# Reading a nanobody interface on an antibiotic biosynthesis monooxygenase

The target is an antibiotic biosynthesis monooxygenase from Epsilonproteobacteria. The site spans helices rich in methionine and phenylalanine, neighbouring strands, and loops that combine nonpolar side chains with an arginine.

Target sequence: MVTVFTKFPVKPEFKEEYTAHLKEAVKKHNIEDQAGCTAMNLLAPQSNPMTGENNTFIIETVWENMKSFMAYTQSDAFKKSHENMPPMEWFAGRPSVEVYETID

The binder is a 124-residue nanobody with this starting sequence: QVQLVESGGGLVQAGGSLRLSCAASRYIENVIFMAWFRRAPGKEREFVAAIFAVNGATYYADSVKGRFTISRDHAKNTVSLQMNSLRPEDTAVYYCAIGAWLVVDGGWLPKKYWGQGTRVTVSA

Predicted complex (target, then binder):
């Protein structure tokens, strides 16, 4: 199983707008229905004294294998989910993608 | 307008080795991943290997684990596939792919680039 974290650094003044955008996007695109997807979570950042300031939202998706994730990235569903991206000004920086494999 | 060009394909006997390389015509900024796919005669294109830019993580199809190694040269924005212990079943056209963030009106868009392919034939 592989877990994909897509990370979006969002400016503090746009956190509420971005949260609303994510909730609406999930309703429209149903990523969890894609072949080989086993979970999806939308994670809002939390800041605290131990870890410092955190403004990064995470879309977490879990896949049976890398093959399933790569197939999704080539699908029409993937293209459609990226047709209405948030305004560039909402972001504090470039998004990133990190991938992890489950330890058996 | 970025073009990917694969090289290093050819004819090799079973048990042999080949090294594939993929070069981009221009430097690609904001790389998410680099990957290899293959299409065997009469089959659909399948995932072979990937390397992710942020944490350098590598992933392999089960059929090639332990025999193939994907690697990346950050300075040249190139990706390579070392193929050892080749089998006749590895015969295919191999394609390079690069995923990257593209800056467009309205935000960050993931863009995928594909090469034209390089033929690998493994004889018994």
């Amino acid at each position: 199983m592989v877990t994909v974290f897509t990370k979006f650094p969002v400016k503090p003044e746009f956190k509420e707008e971005y949260t609303a955008h994510l909730k609406e996007a999930v309703k429209k695109h149903n990523i969890e229905d894609q072949a080989g997807c086993t979970a999806m979570n939308l994670l809002a950042p939390q800041s605290n004294p131990m870890t410092g300031e955190n403004n990064t939202f995470i879309i977490e998706t879990v896949w049976e294998n890398m093959k399933s994730f790569m197939a999704y990235t080539q699908s029409d569903a993937f293209k459609k989910s990226h047709e209405n991206m948030p305004p560039m000004e909402w972001f504090a920086g470039r998004p990133s993608v990190e991938v992890y494999e489950t330890i058996d | 307008q970025v073009q990917l060009v694969e090289s290093g394909g050819g004819l090799v006997q079973a048990g042999g080795s080949l090294r594939l390389s993929c070069a981009a015509s221009r430097y690609i900024e904001n790389v998410i991943f680099m990957a290899w796919f293959r299409r065997a005669p009469g089959k659909e294109r399948e995932f072979v290997a990937a390397i992710f830019a942020v944490n350098g993580a590598t992933y392999y199809a089960d059929s090639v684990k332990g025999r193939f190694t994907i690697s990346r040269d950050h300075a040249k924005n190139t990706v390579s596939l070392q193929m050892n212990s080749l089998r006749p079943e590895d015969t295919a056209v191999y394609y390079c792919a690069i995923g990257a963030w593209l800056v467009v009106d309205g935000g960050w868009l993931p863009k995928k680039y594909w090469g034209q392919g390089t033929r690998v034939t493994v004889s018994a």

Numbering runs sequentially along each chain and follows no antibody scheme. Every structure and outcome here is computed; nothing has been measured.

The binder's first two variable loops, CDR1 and CDR2, join its framework in covering target helix residues M66 and M70 and the target strand from V97 to V99. Its third loop, CDR3, reaches target F78, H82 and the stretch from M88 to P95. Each candidate is made from, and compared with, the best design so far, called the baseline.

## 1. V103->I

With V103->I in CDR3, the candidate scores about level with the starting design. Valine and isoleucine both rest against target M88, and the extra carbon finds no new partner. The baseline keeps V103.

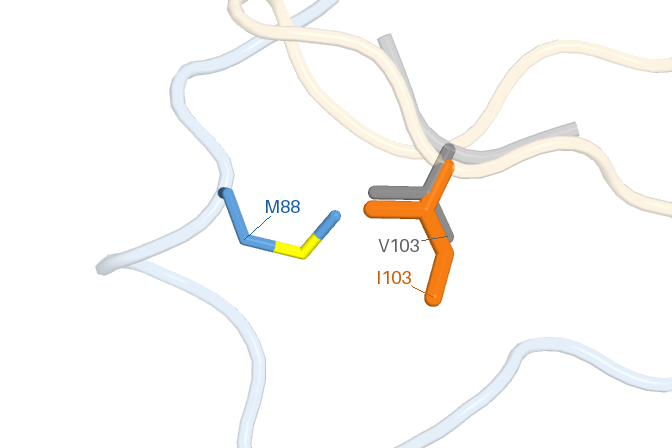
V103->I beside target M88, with the old side chain gray, the new one orange and target residues blue. Each close-up shows one of several predicted models, with close polar atoms joined by dashes; the discussion ignores those that don't recur across predictions.

## 2. N30->G

The CDR1 replacement N30->G is predicted to strengthen binding. Asparagine lies against target R94 and hydrogen bonds to it, whereas glycine only grazes it. In exchange, binder E29 forms a salt bridge with that arginine. Removing the side chain may give the neighbouring glutamate the room or flexibility to make this charge pair. The candidate becomes the baseline.

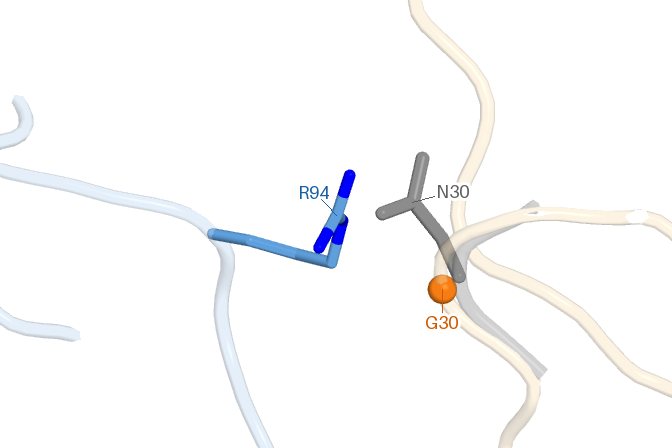
N30->G beside target R94.

## 3. W101->F + W108->I

The CDR3 pair W101->F + W108->I scores far below the baseline. Binder W101 contacts target T6, F8, R94 and P95 and hydrogen bonds to the P95 backbone. Phenylalanine loses that bond and the F8 contact, although its backbone bonds to target R94.

Binder W108 spans target M88, F91, G93, R94 and P95 and bonds to the G93 backbone, while isoleucine reaches only F91 and P95. Binder L109 also leaves target H82. Both replacements shed surface and a hydrogen bond donor, so neither can take the blame alone.

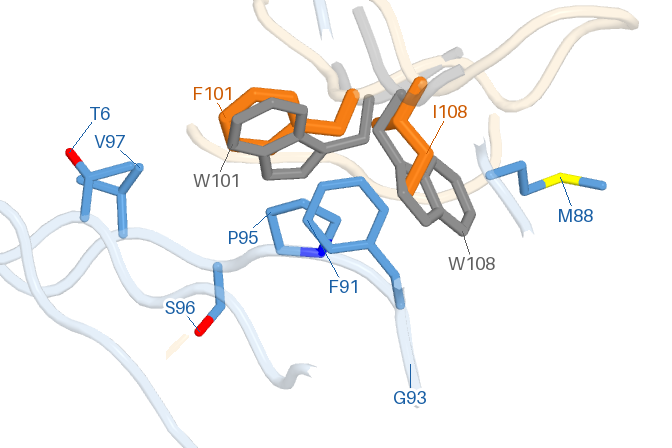
W101->F + W108->I among target T6, M88, F91, G93 and P95 to V97.

## 4. F33->N + A50->G

Combining F33->N in CDR1 with A50->G in CDR2 is predicted to weaken binding greatly. In the baseline, binder F33 presses against target M70, which binder A50 just brushes. Losing nonpolar cover for this methionine is a plausible cost, but the candidate cannot be placed reliably on the target, so its contacts offer no explanation.

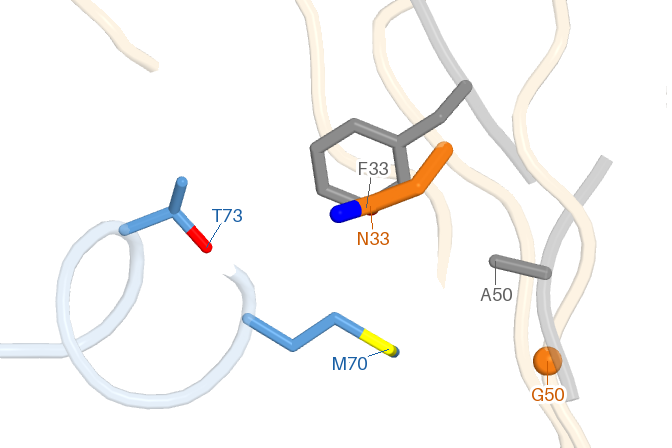
F33->N + A50->G near target M70 and T73.

## 5. V103->I

Made on the baseline carrying G30, V103->I again leaves predicted binding essentially unchanged. Either branched side chain meets target M88, suggesting that this contact tolerates a small size difference. Valine stays.

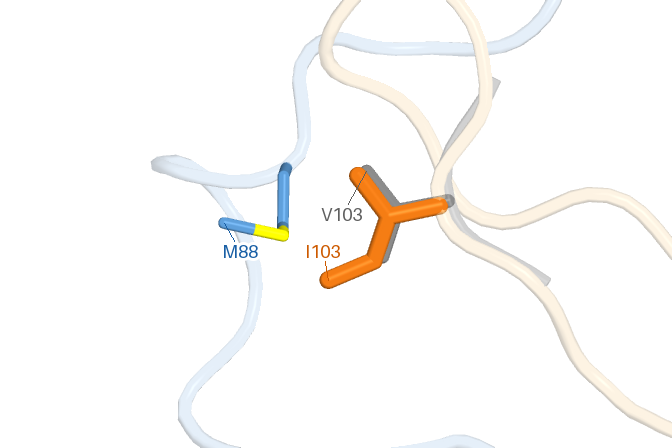
V103->I next to target M88.

## 6. I32->L + K112->E

The candidate with I32->L + K112->E is predicted to bind much more weakly. In CDR1, leucine keeps isoleucine's contact with target V97 and adds S96. In CDR3, glutamate hydrogen bonds to target T73, where lysine only skims T73 and Q74.

These look like local gains, but binder W101 shifts, losing target T6 and its bond to the P95 backbone while engaging H82 and R94. That disturbance may explain the result, though this pair does not show which replacement causes it.

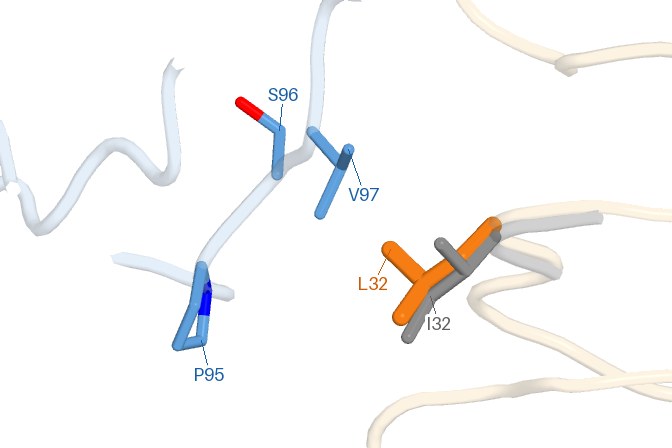
I32->L beside target P95, S96 and V97.

## 7. F33->V + A50->S

Together, F33->V + A50->S score far below the baseline. Valine still touches target M70, and serine, like alanine, makes only glancing contact, now with target M66 as well as M70. These contacts do not explain so large a drop. An aromatic ring may cover methionine better, or a hydroxyl may suit this nonpolar patch poorly.

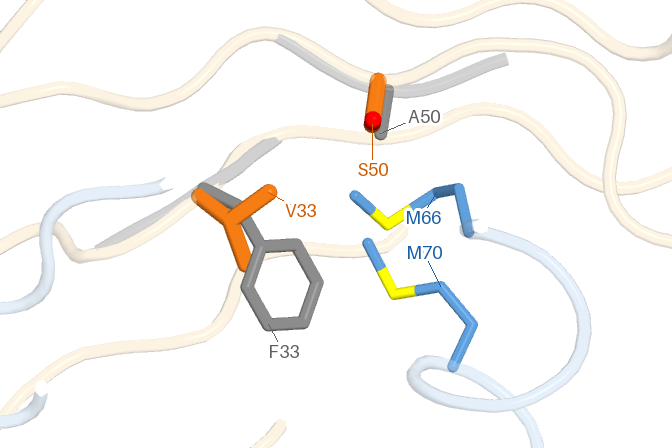
F33->V + A50->S with target M66 and M70.

## 8. W108->F

On its own, W108->F is predicted to weaken binding sharply. Phenylalanine meets the same target residues, M88, F91, G93, R94 and P95, but lacks tryptophan's ring NH and loses the hydrogen bond to the G93 backbone. That loss is the likeliest cost on this baseline, and a new backbone bond from binder W101 to target R94 apparently does not repay it.

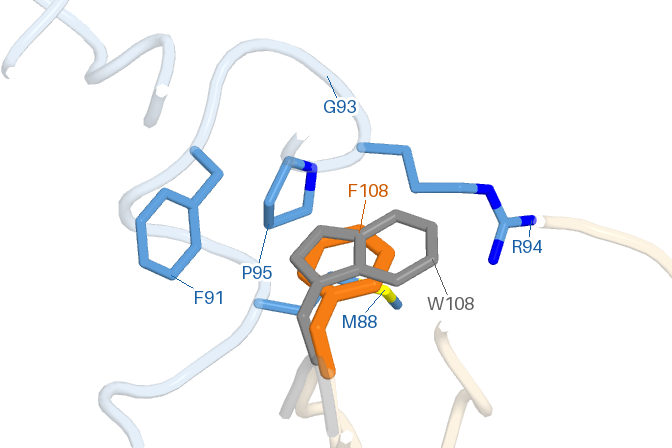
W108->F among target M88, F91, G93, R94 and P95.

## 9. F52->W

With F52->W in CDR2, the nanobody is predicted to bind more weakly. Both rings sit between target helix residues M66, F69 and M70 and strand residues V97 and V99, and tryptophan adds a hydrogen bond to the V97 backbone. The contacts alone do not account for the decline; the larger ring may crowd a space that phenylalanine already fills.

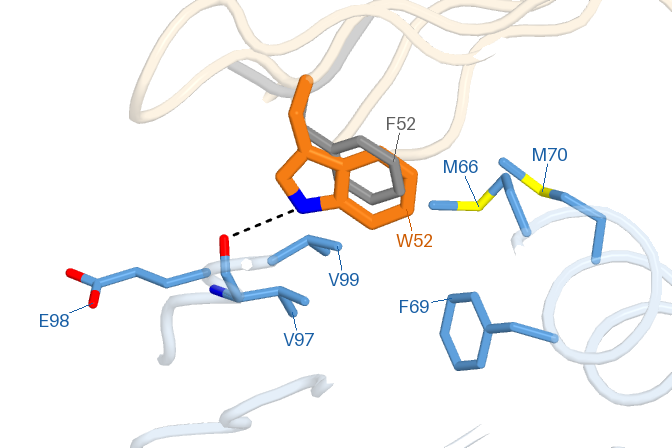
F52->W amid target M66, F69, M70 and V97 to V99.

## 10. F33->Y + W108->G

The pair F33->Y + W108->G scores far below the baseline. Tyrosine keeps the contact with target M70 and adds a hydrogen bond to Q74. Glycine, however, gives up tryptophan's broad contact and its bond to target G93, scarcely reaching M85 and M88.

Binder G106 also loses its backbone bond to target M88, and binder W101 loses target T6 and its bond to P95. Emptying position 108 probably unsettles CDR3, although the tyrosine's effect is not isolated.

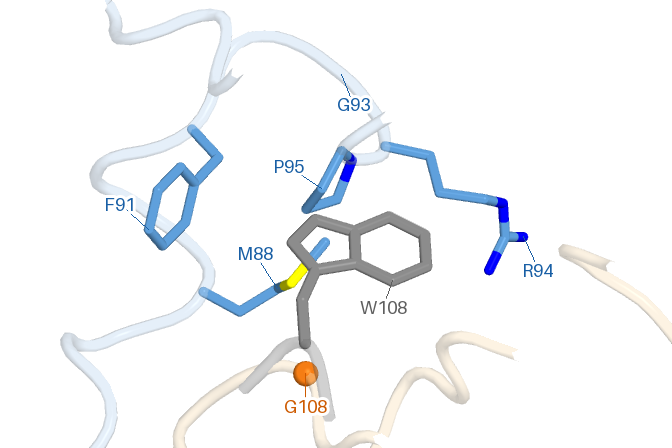
W108->G with target M88, F91, G93, R94 and P95.

## 11. W101->I

The single replacement W101->I is predicted to make binding much weaker. Isoleucine still meets target P95, and its backbone bonds to R94, but it loses target T6, F8 and the hydrogen bond to the P95 backbone. Binder L109 leaves target H82 as well. This candidate isolates position 101, which appears to need tryptophan's reach, its ring NH, or both.

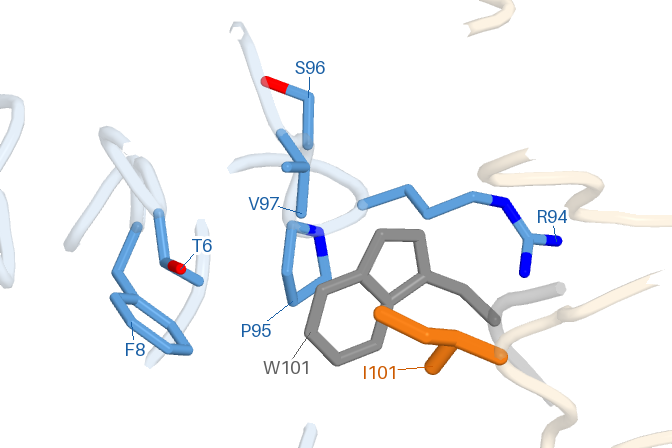
W101->I facing target T6, F8 and R94 to V97.

## 12. E29->W + W101->L

A candidate carrying E29->W + W101->L scores far below the baseline. Tryptophan at binder position 29 trades the salt bridge with target R94 for a faint touch. Leucine at 101 behaves like isoleucine, losing target T6, F8 and the P95 backbone bond. That could suffice for the drop, so the salt bridge's share remains uncertain.

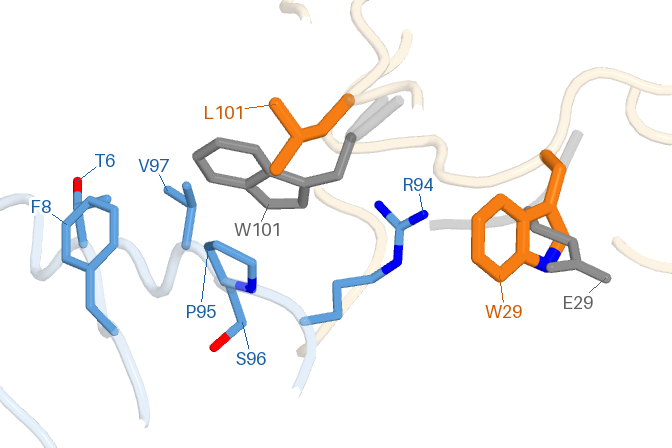
E29->W + W101->L near target T6, F8 and R94 to V97.

## 13. G107->R

With G107->R in CDR3, the nanobody is predicted to bind more tightly. Glycine only brushes target P86 and M88, whereas arginine lies along target M85 and P87 and hydrogen bonds to the M85 backbone. Binder L109 also gains contact with that methionine. With no new salt bridge, the benefit probably comes from a long side chain that can both cover this loop and bond to it. R107 joins G30 in the baseline.

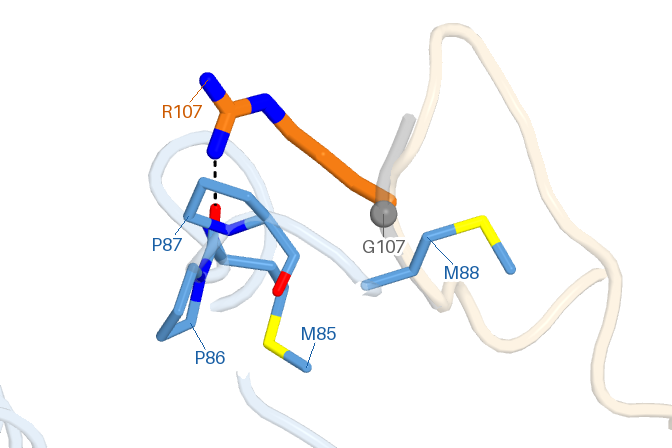
G107->R alongside target M85, P86, P87 and M88.

## 14. W108->F

On the baseline carrying R107, W108->F makes no appreciable difference to predicted binding. Both rings contact target M88, F91, G93, R94 and P95. Unlike in candidate 8, the tryptophan has no hydrogen bond to target G93 to lose, which may explain the contrast; binder R107 may also steady the loop. The cost of a replacement thus depends on its surroundings. The baseline retains W108.

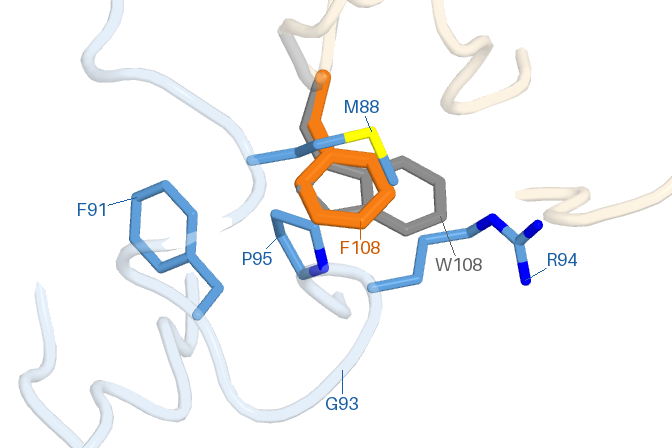
W108->F against target M88, F91, G93, R94 and P95.

## 15. E29->D + W108->R

The combination E29->D + W108->R is predicted to weaken binding. Aspartate preserves the salt bridge with target R94. Arginine at 108 loses target M88, F91 and G93 and brings a positive charge close to R94. Binder W101, R107 and L109 lose their packing against target F8, M85 and H82, respectively. Repulsion and lost nonpolar contact make the arginine the likelier cause, though it is not tested alone.

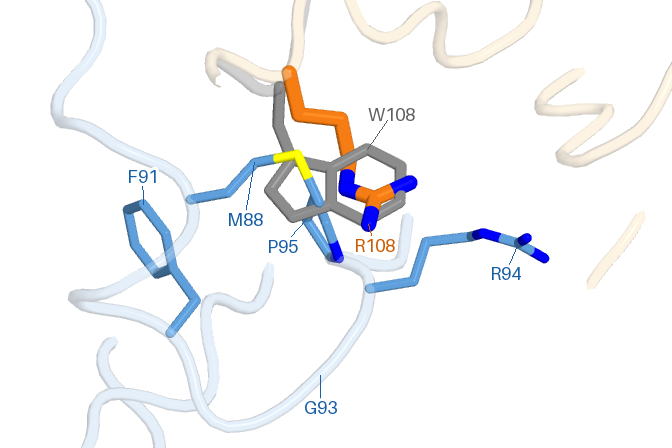
W108->R near target M88, F91, G93, R94 and P95.

## 16. W108->F + K112->E

With W108->F + K112->E, the candidate scores about the same as the baseline and is not carried forward. Phenylalanine keeps tryptophan's partners. Glutamate retains a hydrogen bond to target T73 but lacks lysine's bond to its backbone.

Binder W101 loses target T6 yet keeps its bond to P95, which it loses in candidate 6. This casts suspicion on I32->L in that earlier pair, although the baselines differ.

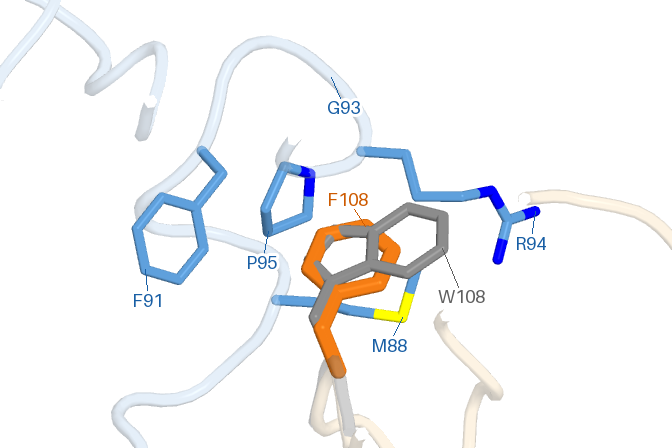
W108->F beside target M88, F91, G93, R94 and P95.

## 17. P110->Y

In CDR3, P110->Y is predicted to weaken binding severely. Proline nestles against target F78 and H82, while tyrosine keeps only F78. Binder W101 moves toward target H82 and M85, losing T6 and its bond to the P95 backbone, and binder R107 no longer lies against target M85. The compact, rigid proline probably holds CDR3 in a shape that positions its neighbours.

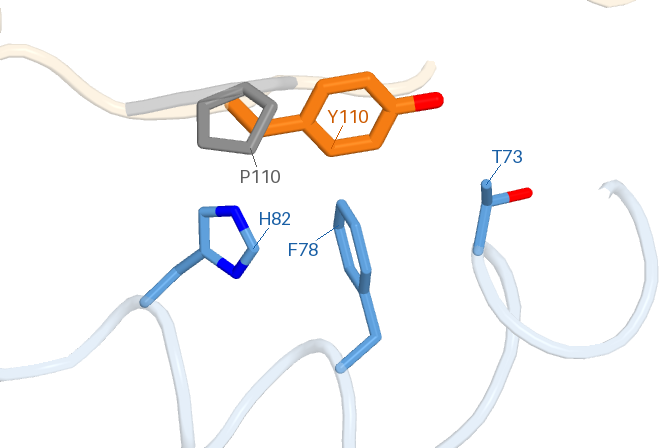
P110->Y with target T73, F78 and H82.

## 18. Y59->F + G99->L

The candidate with Y59->F + G99->L is predicted to bind more tightly. In CDR2, phenylalanine gives up tyrosine's hydrogen bond to the target V99 backbone, keeps contact with V2, M66 and V99, and adds E101. In CDR3, leucine reaches target F78, where glycine has no stable contact. Binder F33 also gains target T73. Added packing plausibly outweighs the lost bond, but the credit belongs to the pair, and both enter the baseline.

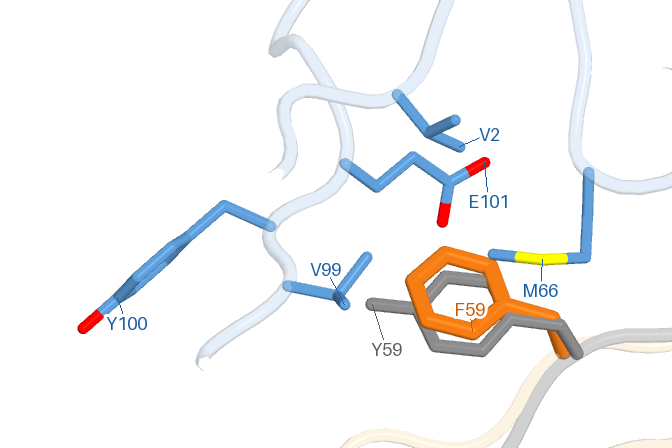
Y59->F among target V2, M66, V99, Y100 and E101.

## What the predictions favor

The best design is candidate 18, carrying N30->G + Y59->F + G99->L + G107->R. It is predicted to bind far more tightly than the start, and its interface is modelled with confidence.

Final sequence: QVQLVESGGGLVQAGGSLRLSCAASRYIEGVIFMAWFRRAPGKEREFVAAIFAVNGATFYADSVKGRFTISRDHAKNTVSLQMNSLRPEDTAVYYCAILAWLVVDGRWLPKKYWGQGTRVTVSA

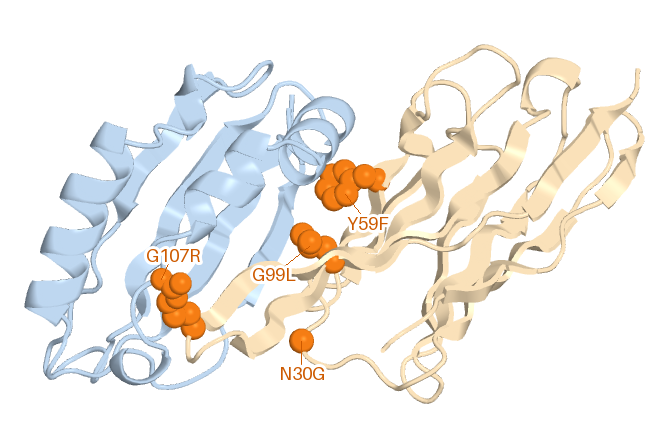
The whole final complex, with the target pale blue, the binder pale orange and side chains that differ from the start as orange spheres.

In CDR3, the predictions favor tryptophan at 101, reaching target F8 and bonding to the P95 backbone, and proline at 110 against target F78 and H82. Binder position 108 suits an aromatic ring over target M88, F91 and P95; tryptophan is the safer choice, since phenylalanine matches it only with R107 present. Arginine at 107 adds contact with target M85, although its hydrogen bond is absent from the final model.

Across the target's helices and strands, the favored surface is nonpolar: binder F33 and F52 around target M70, with binder F59 and L99 supported as a pair. Near target R94, the predictions favor an acidic residue at binder position 29 with glycine beside it.

They disfavor smaller side chains at 101 and bulkier ones at 52 or 110. Nonaromatic residues at 33 or 108, including a positive charge beside target R94, also fare poorly, though only paired replacements test them. An added hydrogen bond is no guarantee of tighter predicted binding, especially when the replacement disturbs the packing around it.